Side-chain preferences of a minibinder against a DUF1579 protein

The surface that the binder covers is made mostly of β-strands, with aromatic and aliphatic side chains bordered by loops that carry polar and acidic groups. It belongs to a DUF1579 domain-containing protein from a Pseudomonadota bacterium, and the sequence used may represent one domain of that protein.

Target sequence: MRYLPTVLFGLTLSFAAHADATGTWKGYGEWAFQGSGVPCEMTMRYDESEAELKRLGGFFECGIVALHSDPLTWAKKDGALFLGDDASGTISENGFASREDYGDGVHIETKFNREGPVADYEERWINEKNVEIYKISGRLKLEGLRERP

Starting binder, 63 residues: MSNAAKVMLLEILLEQLMKSEDPEMIEELREEIADIGKGVWFYRIVITDGKITIRLKRKDEEQ

This is the structural model for those sequences.
């Protein structure tokens, strides 16, 4: 007859899901154009692994106007983000800065600055003349986070 | 009208839309925004249930 002590240390305290961008992030912010600002409800969804940053989608509800971000996958390598062979940003434990091209210089620049379950989000839509036409910015919180004082 | 001029007009119309409280004016502005937006190659603008949805589309994207 053998008795082994149960080693449960660490199994009940794992919160690794807070260590990267993975999850559904919700919050409030502003959509700005021509200096005007419109309040928005914001939702961003990411799935981050060791090899990839995957945007599952983004949706900003600004009254009767909504802005939409399509799914997109960046490869991760040594703190850099890639779309195919193109270096397209940086990523760390503190979030990421990314670029996605739409052609003829039209692109989106994104900054996701994370501190645990809270992130500051900024997205800029930039036209063919390298002029910002839209800026969406706000504060996001990881959905379903258990509150603890 | 050039692409740049259409983008400028859309921004003006969007600002007017966001300031309007008149349902009839809102409806007219939505239709005008959708019409002008069709002419901007990097925009896709769709009206669904009275909501205007805007996204960027890639140059080689088919409609």

All structures and outcomes here are computed, and no affinity has been measured. In the starting model, the binder's first helix lies against target W31, F33 and Q34. Its second strand pairs with the target backbone at I64, A66 and H68, while its loops reach the region around target Y102. Each candidate carries one binder mutation and is compared with the reference, the best design up to that point, which is initially the starting binder.

The first candidate, F42M, alters a loop residue that rests against target V106 and E128. The mutation is computed to be strongly unfavorable, and the model no longer places the binder with confidence. Methionine is also hydrophobic, but its flexible chain probably cannot replace the broad, rigid face of the ring.

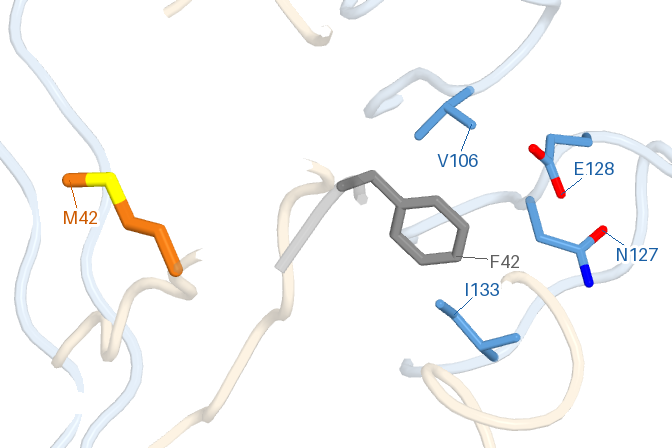
F42M on the reference pose near target V106, E128 and I133, with the old side chain gray, the new one orange and target residues blue. Throughout, dashed lines are the polar contacts of just the one model drawn; the description keeps to bonds found in a majority of the models.

I52L falls in the second strand, where isoleucine touches target V65 and forms backbone hydrogen bonds to I64 and A66. It is expected to reduce affinity sharply. The backbone bonds survive and binder T53 gains contact with target A66, but the V65 contact disappears, as does helix packing against target Q34 and W31. Leucine's different branching may shift how the binder sits.

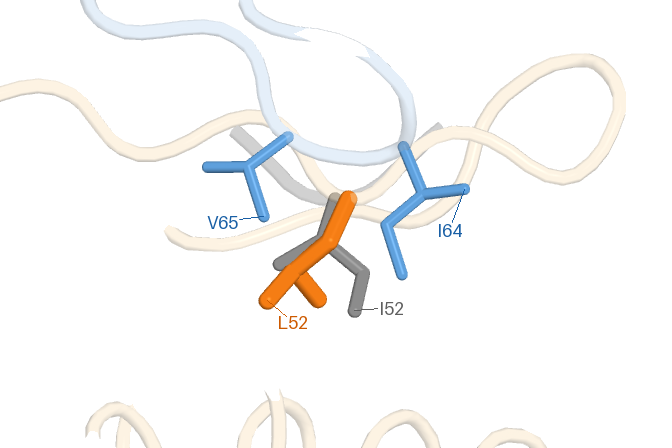
I52L beside target I64 and V65.

Further along the strand, I54V shortens a side chain that meets target V65, L67 and W125, at a position whose backbone pairs with A66 and H68. This candidate is expected to be a much weaker binder and has no reliable docked arrangement. Valine suits a strand well, so the likelier problem is that it underfills this hydrophobic site.

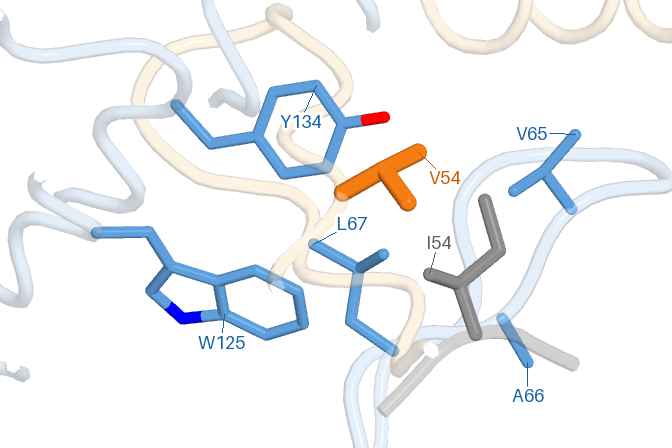
I54V on the reference pose, among target V65, L67 and W125.

In the first helix, E11L replaces a glutamate that lies against target Q34 and hydrogen-bonds to it. The change is expected to hurt badly, and the binder's position becomes uncertain. Leucine cannot hydrogen-bond through its side chain, which suggests that this site needs a polar group.

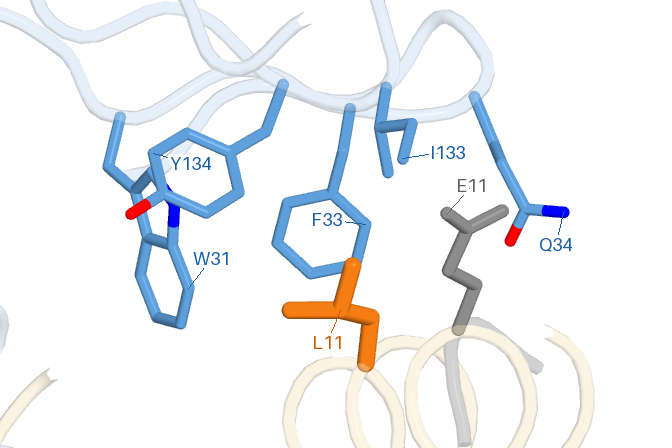
E11L near target F33, Q34 and Y134.

K51Q removes the charge from a second-strand lysine that forms a salt bridge with target E61 and touches A66. It is computed to be unfavorable. Glutamine keeps the A66 contact but loses the salt bridge, apparently with nothing gained in exchange.

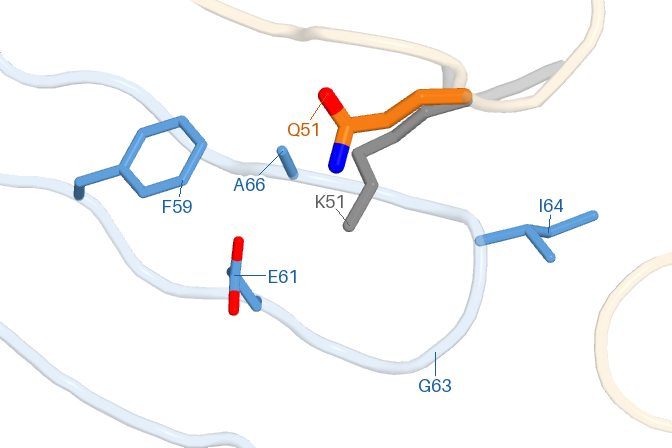
K51Q near target E61, I64 and A66.

The next mutation is K59L. This loop lysine lies against target D104, forms a salt bridge with it and makes a backbone hydrogen bond to Y102. A large reduction in affinity is expected, and no dependable pose emerges. Placing a hydrocarbon beside the aspartate plausibly removes an attraction that secures the loop.

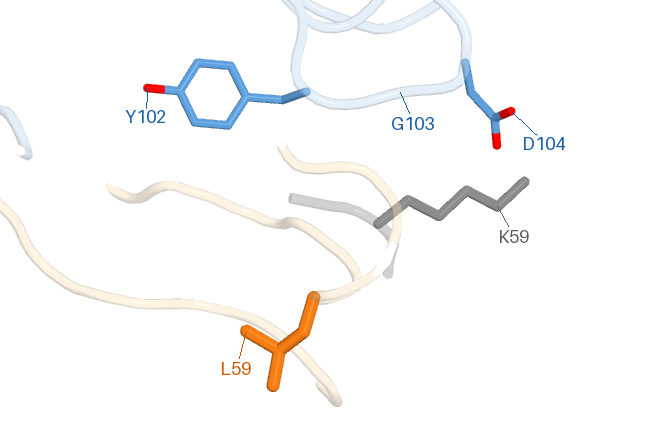
K59L on the reference pose, beside target Y102, G103 and D104.

K51I returns to the lysine that contacts target E61 and A66. This mutation is expected to enhance affinity, and the candidate becomes the reference. Isoleucine gives up those contacts and packs against target I64. The salt bridge therefore seems dispensable when something replaces it, here a hydrophobic contact from a β-branched residue well suited to a strand.

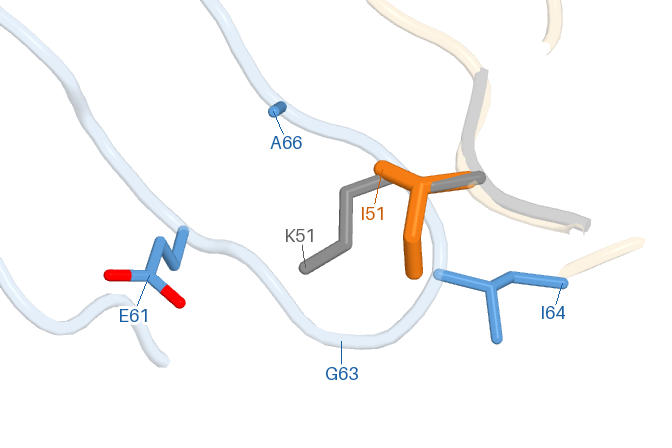
K51I near target E61, I64 and A66.

On this background, E11N puts a shorter, neutral side chain in place of the glutamate bonded to target Q34. The candidate is expected to be a stronger binder, so the reference now carries both K51I and E11N. Asparagine contacts target F33, Q34 and Y134 and hydrogen-bonds to Y134, while binder V7 takes over from F42 in touching target I133. A compact amide probably fits among the aromatic rings better than a charged group while still supplying a hydrogen bond.

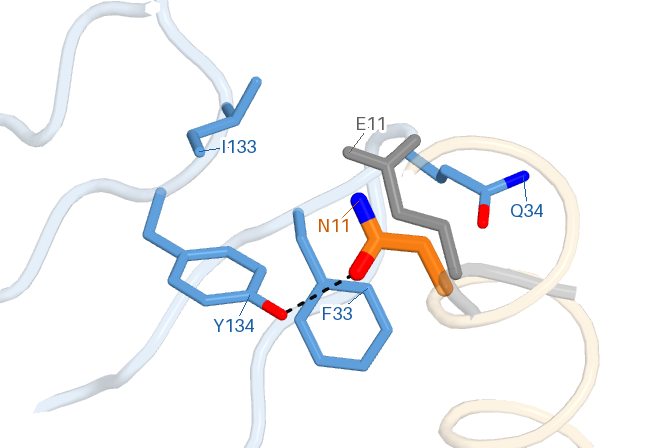
E11N among target F33, Q34 and Y134.

V7R introduces a long, charged side chain where the helix valine meets target I133. It is computed to be highly unfavorable. Arginine forms a salt bridge with target E128 but leaves I133, and binder W41 and Y43 lose contact with target Y102 and I133, respectively. The new ion pair seems poor compensation for the disrupted packing.

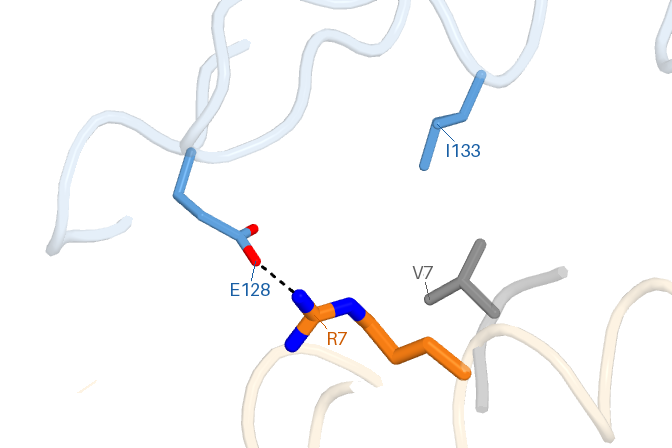
V7R near target E128 and I133.

Near the start of the helix, A4N changes an alanine with no consistent target contact. The computed effect is neutral, and the reference stands. Asparagine does hydrogen-bond to target N127, but such a peripheral bond may be worth little more than the bonds to water it replaces.

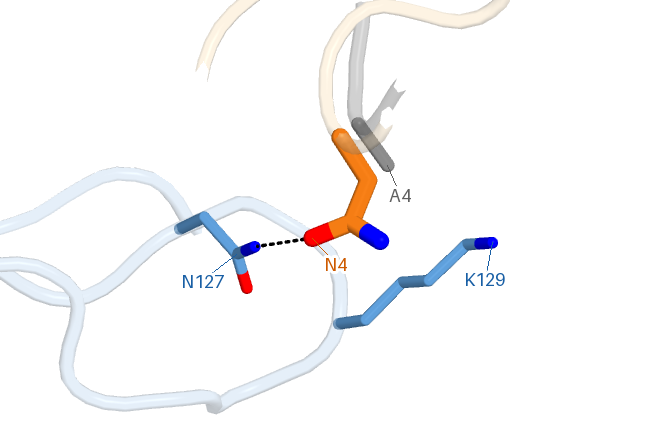
A4N near target N127 and K129.

I51F substitutes an aromatic ring for the isoleucine lying against target I64. It is expected to hurt. Phenylalanine retains that contact and also reaches target E61, so hydrophobicity alone does not appear sufficient. The ring may be too bulky, or a poor neighbor for the carboxylate.

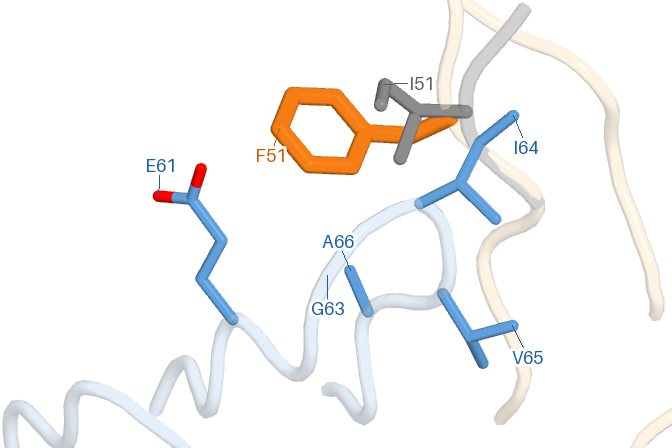
I51F near target E61 and I64.

I52M tests the adjacent isoleucine, which in the current reference engages the target only through backbone bonds to I64 and A66. Affinity is expected to stay about the same, and the mutation is not kept. Those bonds persist. Flexible methionine may adapt where leucine could not, although the two were tested on different references and the contacts do not settle the matter.

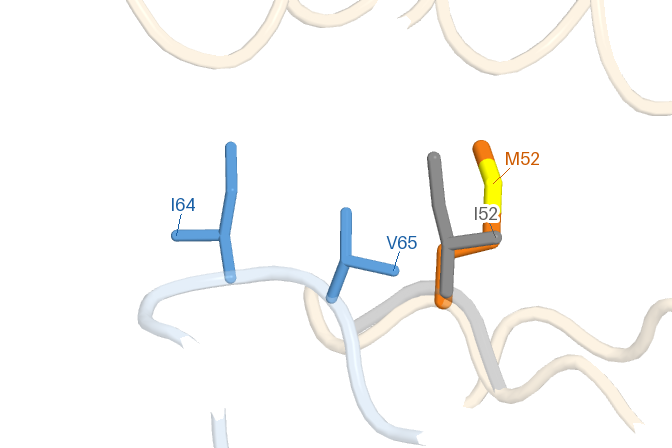
I52M beside target I64 and V65.

N11L replaces the asparagine that sits among target F33, Q34 and Y134 and hydrogen-bonds to Y134. The result is expected to be a far weaker binder, with no trustworthy placement on the target. Leucine is close to asparagine in size, and its poor showing against both glutamate and asparagine points to a need for polarity.

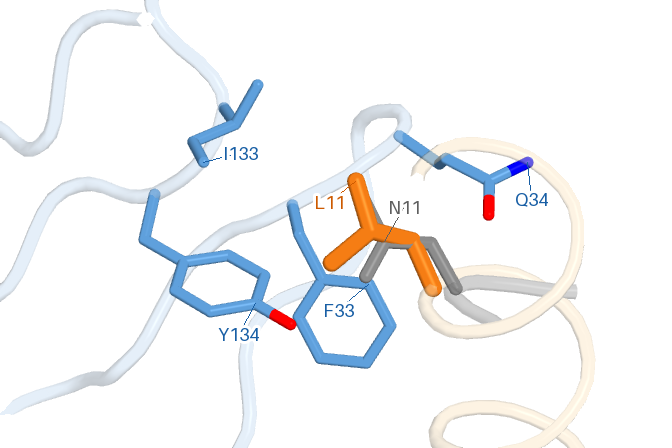
N11L on the reference pose, among target F33, Q34 and Y134.

L56A trims a second-strand leucine that contacts target Y102, I108 and W125. The mutation is expected to reduce affinity. Alanine still touches the aromatic residues but cannot reach I108, probably leaving a gap. Binder R55 also loses packing against target D70, and new contacts from R55 to target H68 and from F42 to target I133 do not appear to compensate.

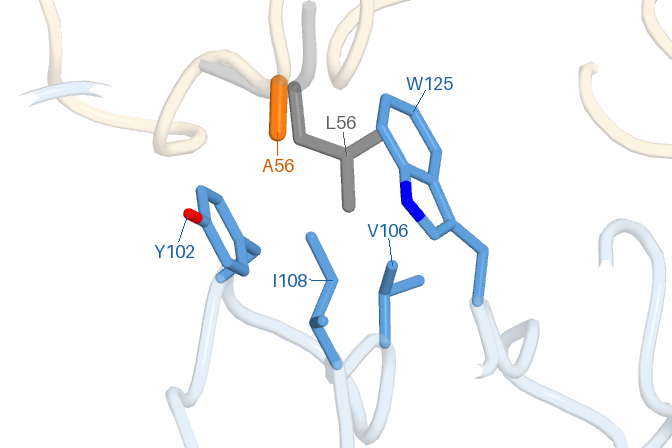
L56A among target Y102, I108 and W125.

M8Q makes a helix position polar where methionine only grazes target Q34. It is expected neither to help nor to hurt appreciably. Glutamine is just as marginally involved, consistent with a position outside the core of the interface.

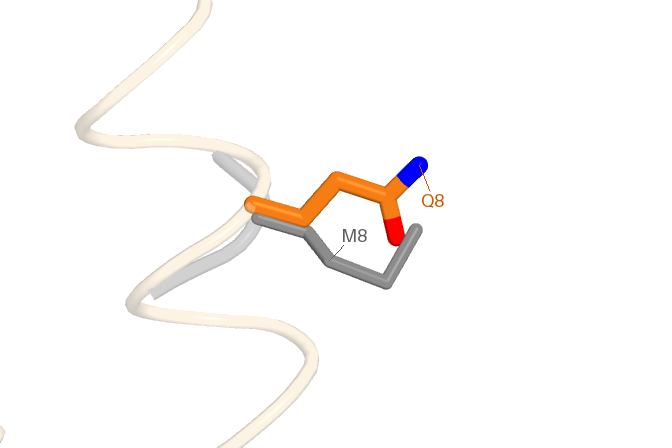
Close-up of M8Q, with no target residue near enough to be drawn.

I12V shortens a helix residue whose link to target Q34 is a backbone hydrogen bond. The computed outcome is essentially unchanged. Valine makes only a glancing contact with Q34, so that bond seems to contribute little.

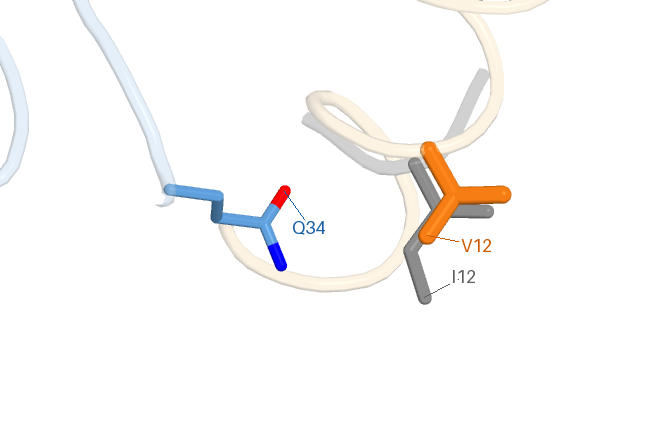
I12V beside target Q34.

I12L changes the branching of the same Q34-bonded isoleucine. This candidate is expected to bind about as well as the reference. Leucine likewise just brushes Q34, suggesting that the exact aliphatic shape matters little here. None of these neutral helix mutations is carried forward.

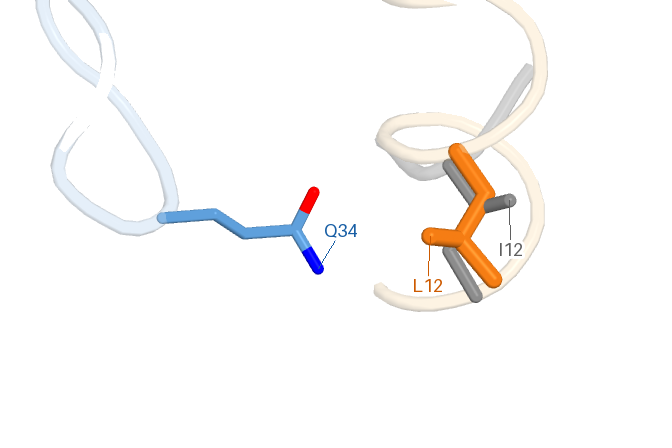
I12L beside target Q34.

I52K places a charge on the strand residue whose backbone pairs with target I64 and A66. It is computed to be very unfavorable, and the model cannot settle on a bound arrangement. A charge may be hard to accommodate near target I64 and V65, or may disturb the binder's own fold. Together with leucine and methionine, this suggests that both shape and nonpolar character count.

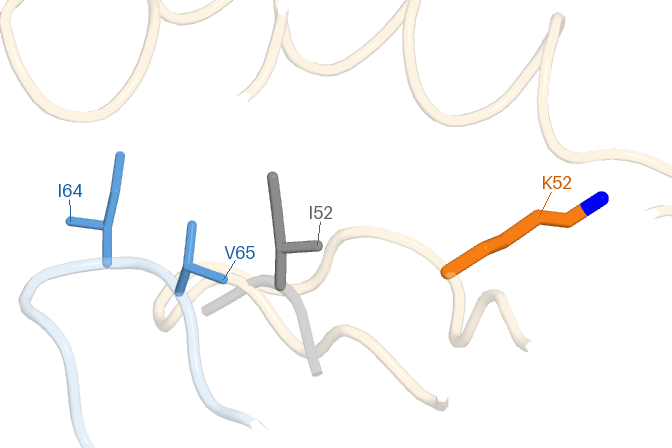
I52K on the reference pose, beside target I64 and V65.

The best design overall is the starting binder with K51I and E11N. It has a confidently modelled interface and is expected to be a much stronger binder than the start.

Final sequence: MSNAAKVMLLNILLEQLMKSEDPEMIEELREEIADIGKGVWFYRIVITDGIITIRLKRKDEEQ

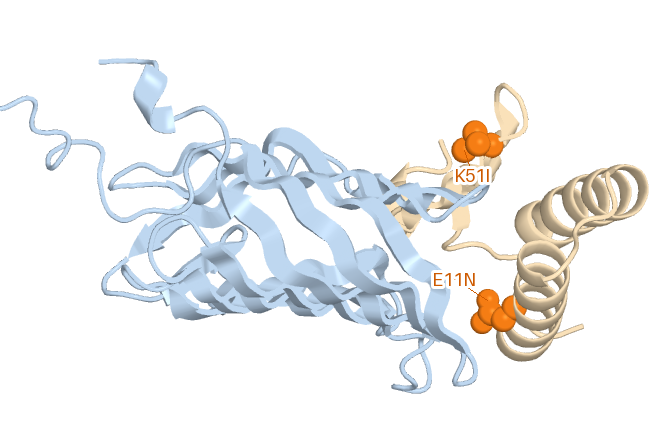
The final complex, with the target pale blue, the binder pale orange and the side chains changed by E11N and K51I as orange spheres.

The predictions favor a binder that pairs a strand with target I64, A66 and H68 and supports that pairing with closely fitted hydrophobic side chains. Binder position 51 does best with isoleucine against target I64, and position 52 accepts isoleucine or methionine. Binder I54 and L56 need their full size to cover target V65, L67, I108 and W125. In the loops, the predictions favor phenylalanine at position 42 against target V106 and lysine at 59 beside target D104. In the helix, they favor a small polar amide at position 11, bonded to target Y134, and valine at 7 against target I133. Binder L14, L17, M18, W41 and Y43 add hydrophobic packing, and R55 pairs with target D70, but none of these was varied.

The predictions disfavor shrinking the strand's hydrophobic side chains, leucine at binder positions 11, 52 or 59, glutamine or phenylalanine at 51, and the positive charges tried at 7 and 52. Positions 4, 8 and 12 tolerate the mutations tested without benefit. An added hydrogen bond or salt bridge is not in itself a predicted gain on this surface, particularly when it comes at the cost of existing packing.